The binder, an antibody Fv, covers a patch of strands, loops and helix rich in arginine and aromatic side chains. This surface belongs to a DUF433 domain-containing protein from Streptomyces.

Target sequence: MIEPPIVVHRPLGRGGRHVTALGQDIGVAYSDRDVIEFLRQSGIDESDAEAMVDGDSPEIAWHGAPAHHYGAA

Starting binder: VH: EVQLVQSGAEVKKPGESLKISCKGSGYDFTYYAIGWVRQMPGKGLEWMGDINTDDSATYYSEKFKVQVTISADKSISTAYLQWSSLKASDTAMYYCARSNKHKGLLILYWGQGTLVTVSS VL: DIVMTQTPLSLSVTPGQPASISCRSSQSLLNEFNTNLLHWYLQKPGQSPQLLIYEASNRFEGVPDRFSGSGSGTDFTLKISRVEAEDVGVYYCMQNFDDTDTFGQGTKVEIK

Backbone model:
Amino acid sequence: MIEPPIVVHRPLGRGGRHVTALGQDIGVAYSDRDVIEFLRQSGIDESDAEAMVDGDSPEIAWHGAPAHHYGAA
Amino acid sequence: EVQLVQSGAEVKKPGESLKISCKGSGYDFTYYAIGWVRQMPGKGLEWMGDINTDDSATYYSEKFKVQVTISADKSISTAYLQWSSLKASDTAMYYCARSNKHKGLLILYWGQGTLVTVSS
Amino acid sequence: DIVMTQTPLSLSVTPGQPASISCRSSQSLLNEFNTNLLHWYLQKPGQSPQLLIYEASNRFEGVPDRFSGSGSGTDFTLKISRVEAEDVGVYYCMQNFDDTDTFGQGTKVEIK
């Protein structure tokens, strides 16, 4: 099974989740807004990035904790 | 321009309480964590803890966990560090700091410091 | 906690000469994404600390290119290719790898 291009990894010990795009770490997100901004900086139009995150797009995999949750592990 | 402005220097006696403040401006206060760092006279830097100003989730260094309280009031863009009962060993410079959350809470912007002197 | 050990604790440098500061961590600071979570700060006399180098080797904005960072895992080095009078102060390494941040003891750099 091919991994989705965007992965939001498990929460860190003080909260936040690494986000990778095609395996490359693009930052630590503390909210959906942060993920949207990372996607925009990676070249995705802001409205499309919002729709992906808010709409639970299958292009985003959420590992180790539910989508939209950024609290400490 | 991002600024962290801390409350003024304090001279206190052992046993007194104290609450010092750190006001952020030039950015969305709820987007970033605020940390506190102690520097004892002539000594190095010690991370004390931080607070996520969005939901008030607070993380403490084990050394400071029972000695101080970190809090924030996002309606006035202000974080606080407080003691219920000061000791002479609390004499230090205290910095607040805003982290670049994209780099794992990398400390990036520092306040000017608040000197707290505790002497009998 | 991850222990950060700096050497030397003090340097006296002739202006224009190079300086080198070592930082060693008690465990690897290389995360699963191949990023070293080791950073360098300078505290000039009477000032708040300021970031110089982040993630081992990246100069922060406005930092002169005479400052460079290197290393990986547990061993890291900050180099100043030609020390200037404005470089005086205490240099700290810091890690944000785990749930606690820890700083090295500091290296005081003076002009002789």

Every structure and outcome here comes from computational prediction, not measurement. HC and LC mark the binder's heavy and light chains, and unprefixed residues are the target's. Numbering is sequential along each chain. The parent sequence is the best design so far.

## Mutant 1

Q: HC D50 forms a salt bridge with R14, HC Y59 rests against R14 and A72, and HC N52 has no steady contact. What do HC D50Y, HC N52F and HC Y59E do together?

A: They are predicted to be strongly deleterious, and no reliable complex emerges. Losing both a charge partner and a packing partner of R14 is a plausible cause.

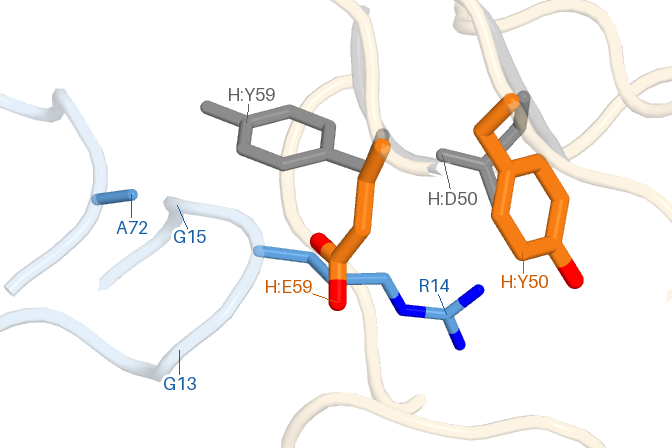
HC Y59E and HC D50Y near R14 and A72, with old side chains gray, new ones orange and target residues blue. These views use one predicted model apiece and draw its polar contacts as dashes; the discussion ignores those that don't recur across predictions.

## Mutant 2

Q: HC H102 lies against F38 and shares a backbone hydrogen bond with V28. What if HC H102M joins HC Y59E, beside R14, and LC T35H, at a noncontacting position?

A: The calculation strongly disfavors this mutant and cannot place it confidently. Removing two rings from the interface may cost too much packing.

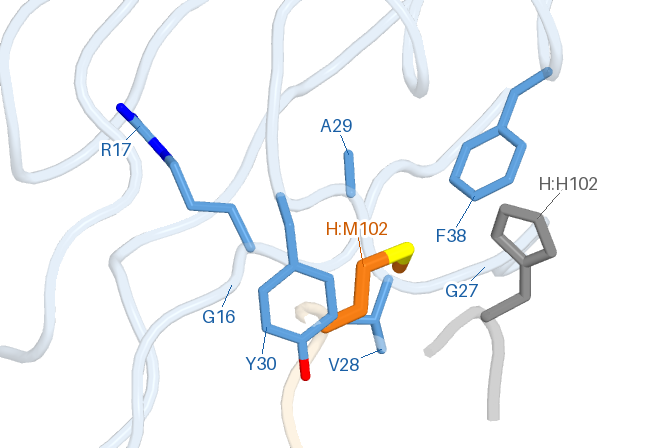
HC H102M near V28, Y30 and F38.

## Mutant 3

Q: How does HC H102G, which removes the side chain against F38, fare with HC D54E and LC T100P, both at positions without steady contacts?

A: It is strongly disfavored, with no dependable binding geometry. Glycine could loosen one loop and proline could distort another, but their effects are not separated.

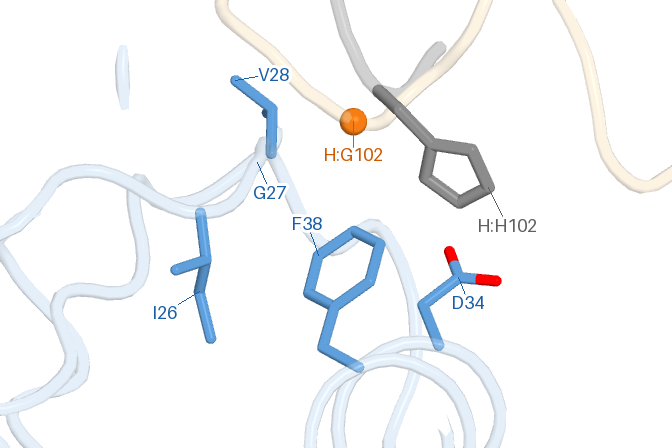
HC H102G near V28, D34 and F38.

## Mutant 4

Q: HC Y31 packs against R33 and hydrogen-bonds to it, while HC Y59 meets R14 and A72. What comes of HC Y31H with HC Y59Q?

A: A large deleterious effect is predicted, and the binder's placement becomes uncertain. The smaller side chains may cover the arginines less well than tyrosine does.

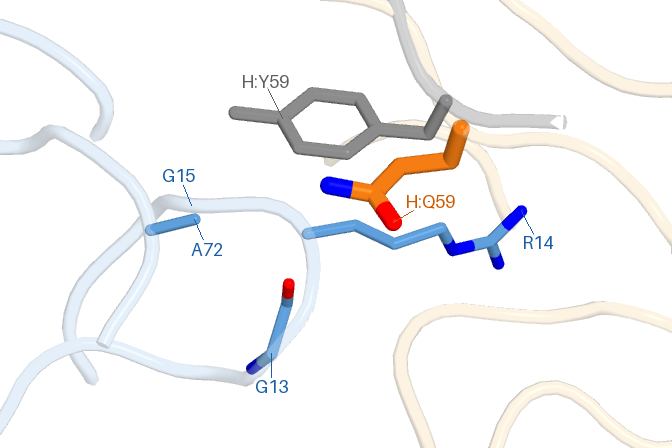
HC Y59Q near R14 and A72.

## Mutant 5

Q: HC H102 contacts V28 and F38, and LC N31 only grazes H18. What about HC H102L with LC N31S?

A: The pair is heavily disfavored by the calculation. Leucine might seem a good neighbor for F38, but without a trustworthy complex the cause stays unclear.

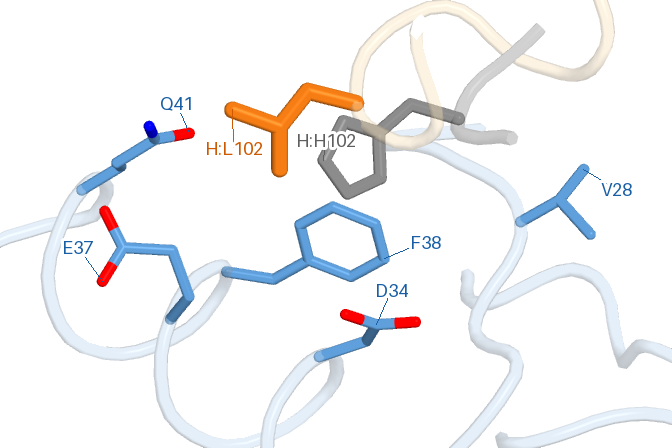
HC H102L near V28, D34 and F38.

## Mutant 6

Q: HC D28 forms a salt bridge with R33. What happens when HC D28E lengthens this acid and LC N31L removes the amide near H18?

A: The replacements are predicted to be highly deleterious. Although charge is conserved, no convincing complex forms, so contacts cannot explain the result.

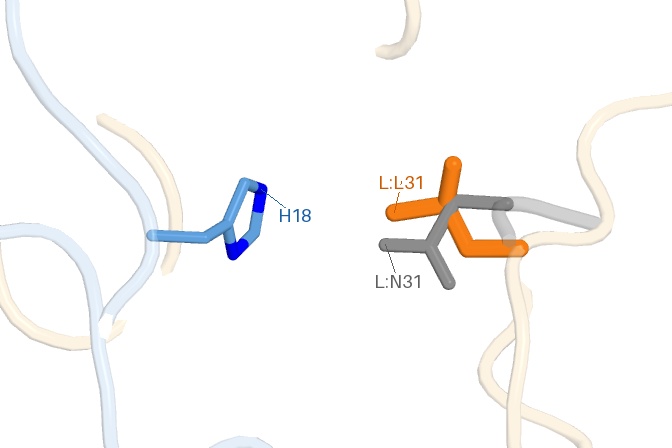
LC N31L beside H18.

## Mutant 7

Q: Neither HC A33 nor HC D54 touches the target steadily. What follows from HC A33F and HC D54E?

A: This mutant is predicted to be beneficial and becomes the parent sequence, carrying both replacements forward. HC F33 now packs against Y30, while HC E54 has no steady partner. That suggests the added ring drives the gain, though it is not tested alone.

Elsewhere, HC Y59 gains a hydrogen bond to the R14 backbone but leaves A72, and HC H102 meets D34. The hydrogen bond from HC Y31 to R33 disappears, as does HC W47's contact with R14.

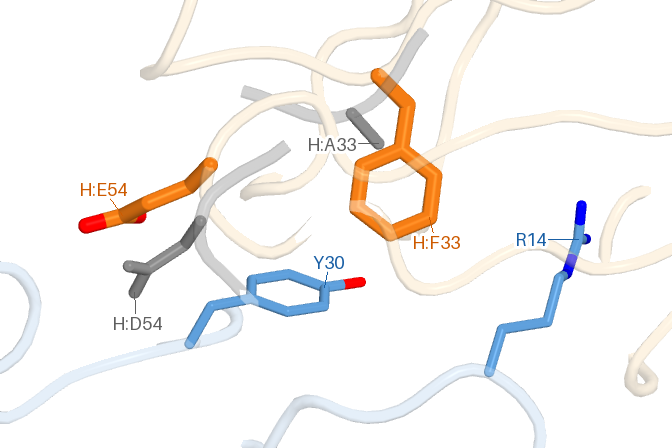
HC A33F and HC D54E, with R14 and Y30.

## Mutant 8

Q: HC Y59 packs against R14 and bonds to its backbone, while HC G104 just brushes V28. How are HC Y59W and HC G104M received?

A: The calculation disfavors them. HC W59 contacts R14 and A72, HC M104 reaches L12, H18 and V28, and LC D98 gains a backbone hydrogen bond to R14. These additions may not repay the loss of tyrosine's hydrogen bond or glycine's flexibility.

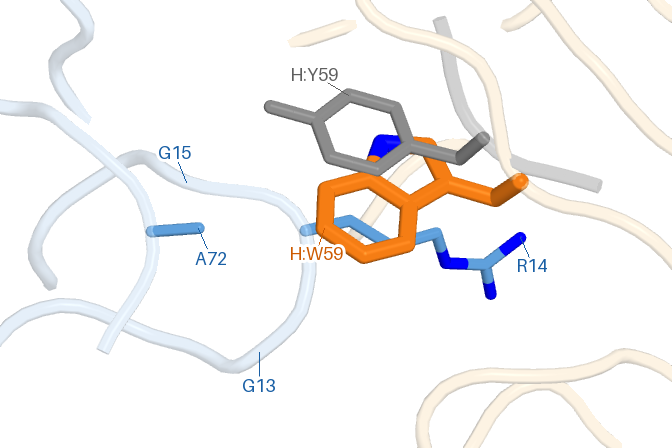
HC Y59W near R14 and A72.

## Mutant 9

Q: HC D50N neutralizes an acid paired with R14, and HC Y59I removes the ring beside it. What is their joint effect?

A: It is predicted to be strongly deleterious. HC I59 still touches R14, but the salt bridge and tyrosine's hydrogen bond are gone, and HC H102 releases V28 and D34. New bonds from HC T30 and HC E54 to R33, and from HC K101 to V28, apparently cannot compensate.

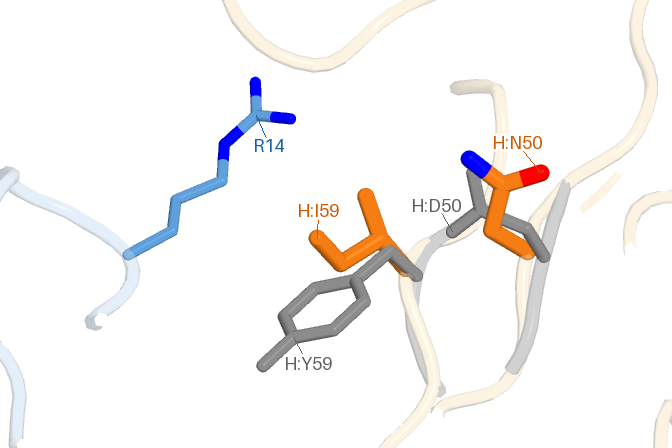
HC Y59I and HC D50N around R14.

## Mutant 10

Q: LC E32 pairs with R10, LC F33 lies across H9, H18, T20 and D25, and HC N52 skims Y30. What do HC N52S, LC E32D and LC F33I change?

A: They are predicted to be neutral, and the parent sequence stays. LC D32 keeps the salt bridge and LC I33 covers the same patch, suggesting that an aromatic ring is optional there. HC Y59 loses its hydrogen bond, while the backbones of HC K101 and LC D98 gain bonds to Y30 and R14, respectively.

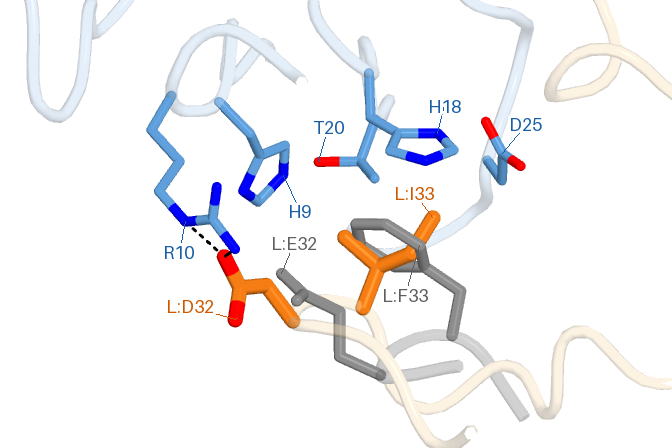
LC F33I and LC E32D near H9, R10, H18, T20 and D25.

## Mutant 11

Q: HC H102 bonds to V28 and rests against D34 and F38, whereas HC I107 makes no steady contact. What results from HC H102G with HC I107P?

A: The calculation is indifferent, so neither is kept. HC G102 retains the backbone bond to V28, while new contacts of HC D28 with R33 and HC Y31 with D34 may offset the lost packing. This casts suspicion on LC T100P in mutant 3, although the parent sequence differs.

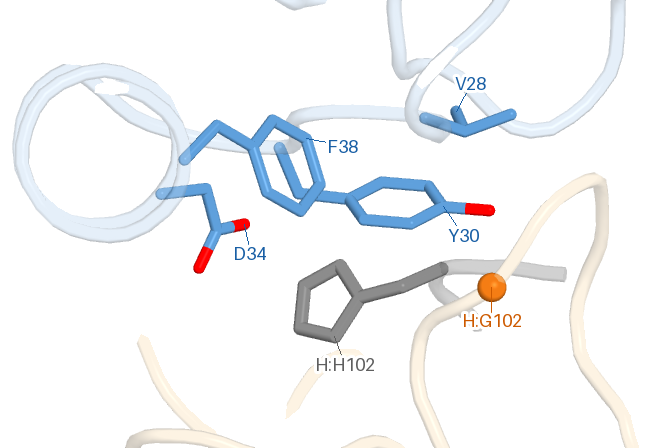
HC H102G near V28, Y30, D34 and F38.

## Mutant 12

Q: HC F33 sits against Y30, LC D98 grazes R14, and LC D101 forms a salt bridge with R14. How do HC F33W, LC D98Q and LC D101Y fare?

A: Together they are strongly disfavored. HC W33 still meets Y30, LC Y101 packs against R14 and hydrogen-bonds to it, and HC K101 gains a salt bridge with D34. The likeliest cost is the removal of two negative charges near R14.

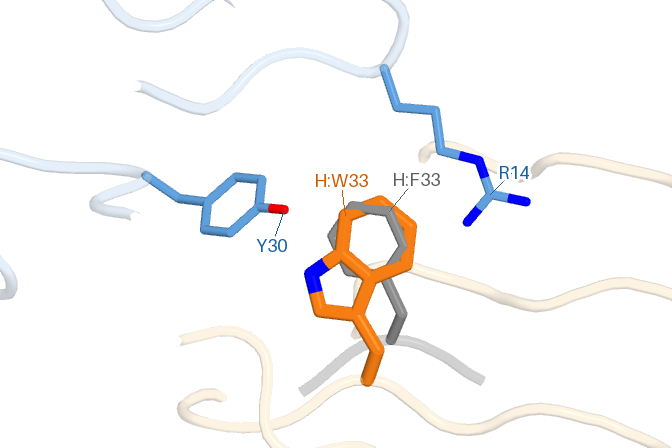
HC F33W near R14 and Y30.

## Mutant 13

Q: What if HC D50T replaces an acid paired with R14, while LC N31Y enlarges a residue at the edge of H18?

A: The effect is predicted to be severely deleterious, leaving no well-defined complex. Loss of the salt bridge fits the earlier HC D50 mutants, though tyrosine's bulk may contribute.

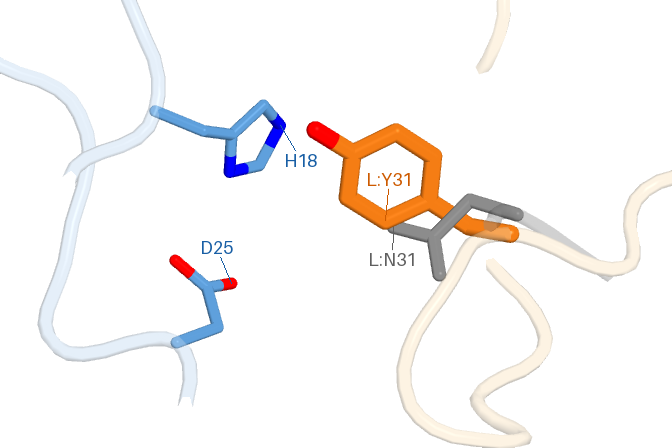
LC N31Y near H18 and D25.

## Mutant 14

Q: HC K101 leans on Y30, LC F33 covers the H18 patch, and LC T35 has no steady partner. What comes of HC K101Y, LC F33Y and LC T35F?

A: The calculation strongly disfavors them and finds no reliable placement. The larger aromatic groups may crowd the loops, but none can be singled out.

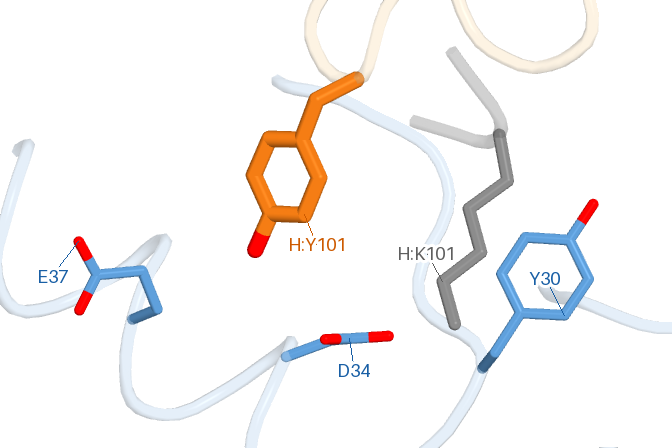
HC K101Y near Y30, D34 and E37.

## Mutant 15

Q: HC D50Y alters a salt-bridge partner of R14, while LC N31Q and LC F33Q alter two neighbors of H18. How does this combination do?

A: It is predicted to be highly deleterious, with the binding geometry unresolved. It probably sacrifices both charge pairing at R14 and nonpolar packing around H18.

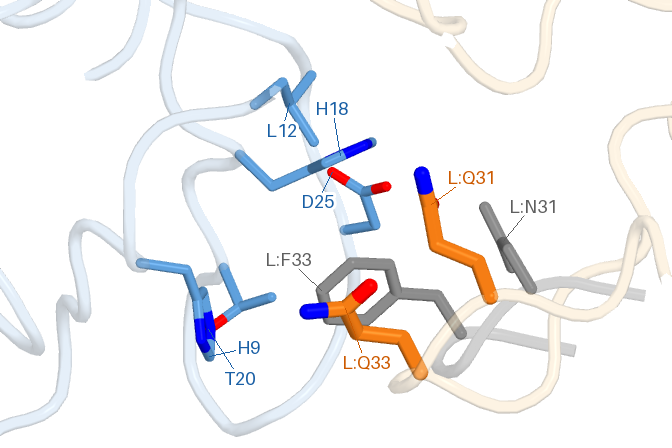
LC F33Q and LC N31Q near H9, H18, T20 and D25.

## Mutant 16

Q: HC T58 and HC L108 lack steady contacts, and LC N31 lightly touches H18. What do HC T58S, HC L108D and LC N31D bring?

A: The calculation favors this mutant, and all three replacements enter the parent sequence. None of the new residues touches the target steadily, so contacts do not explain the gain. Added negative charge might complement the arginine-rich surface.

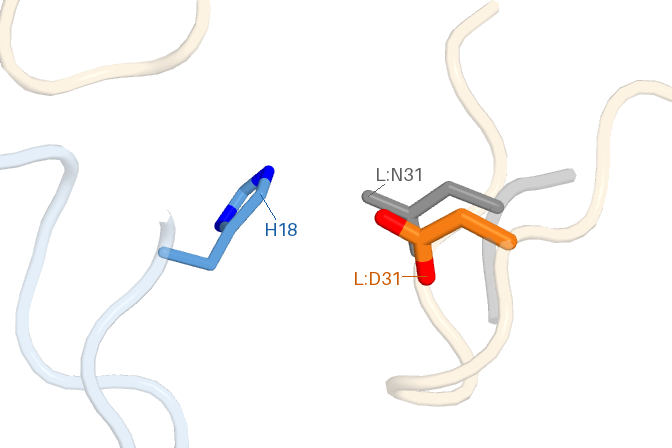
LC N31D beside H18.

## What the target wants

Mutant 16 is the best design overall and is strongly favored over the start. It carries HC A33F, HC D54E, HC T58S, HC L108D and LC N31D.

Final binder: VH: EVQLVQSGAEVKKPGESLKISCKGSGYDFTYYFIGWVRQMPGKGLEWMGDINTEDSASYYSEKFKVQVTISADKSISTAYLQWSSLKASDTAMYYCARSNKHKGLLIDYWGQGTLVTVSS VL: DIVMTQTPLSLSVTPGQPASISCRSSQSLLDEFNTNLLHWYLQKPGQSPQLLIYEASNRFEGVPDRFSGSGSGTDFTLKISRVEAEDVGVYYCMQNFDDTDTFGQGTKVEIK

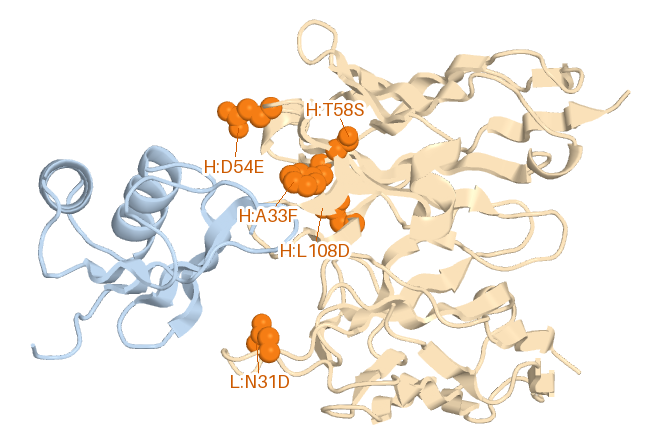
The whole final complex, with the target pale blue, the binder pale orange and side chains that differ from the start as orange spheres.

The predictions favor surrounding R14 with acids at HC 50 and LC 101, plus a tyrosine at HC 59 for packing and hydrogen bonding. HC L105 and the backbone of LC D99 complete that site. They also favor covering Y30 with phenylalanine at HC 33, alongside HC K101.

Other positions appear more tolerant. LC 32 can offer either acid to R10, and LC 33 can cover the H18 patch with phenylalanine or isoleucine. HC 102 supplies a backbone bond to V28, with histidine adding contacts to D34 and F38.

The calculations argue against removing the acids paired with R14 or replacing HC Y59. Every such mutant is disfavored, even when it gains contacts elsewhere, although each also carries other replacements.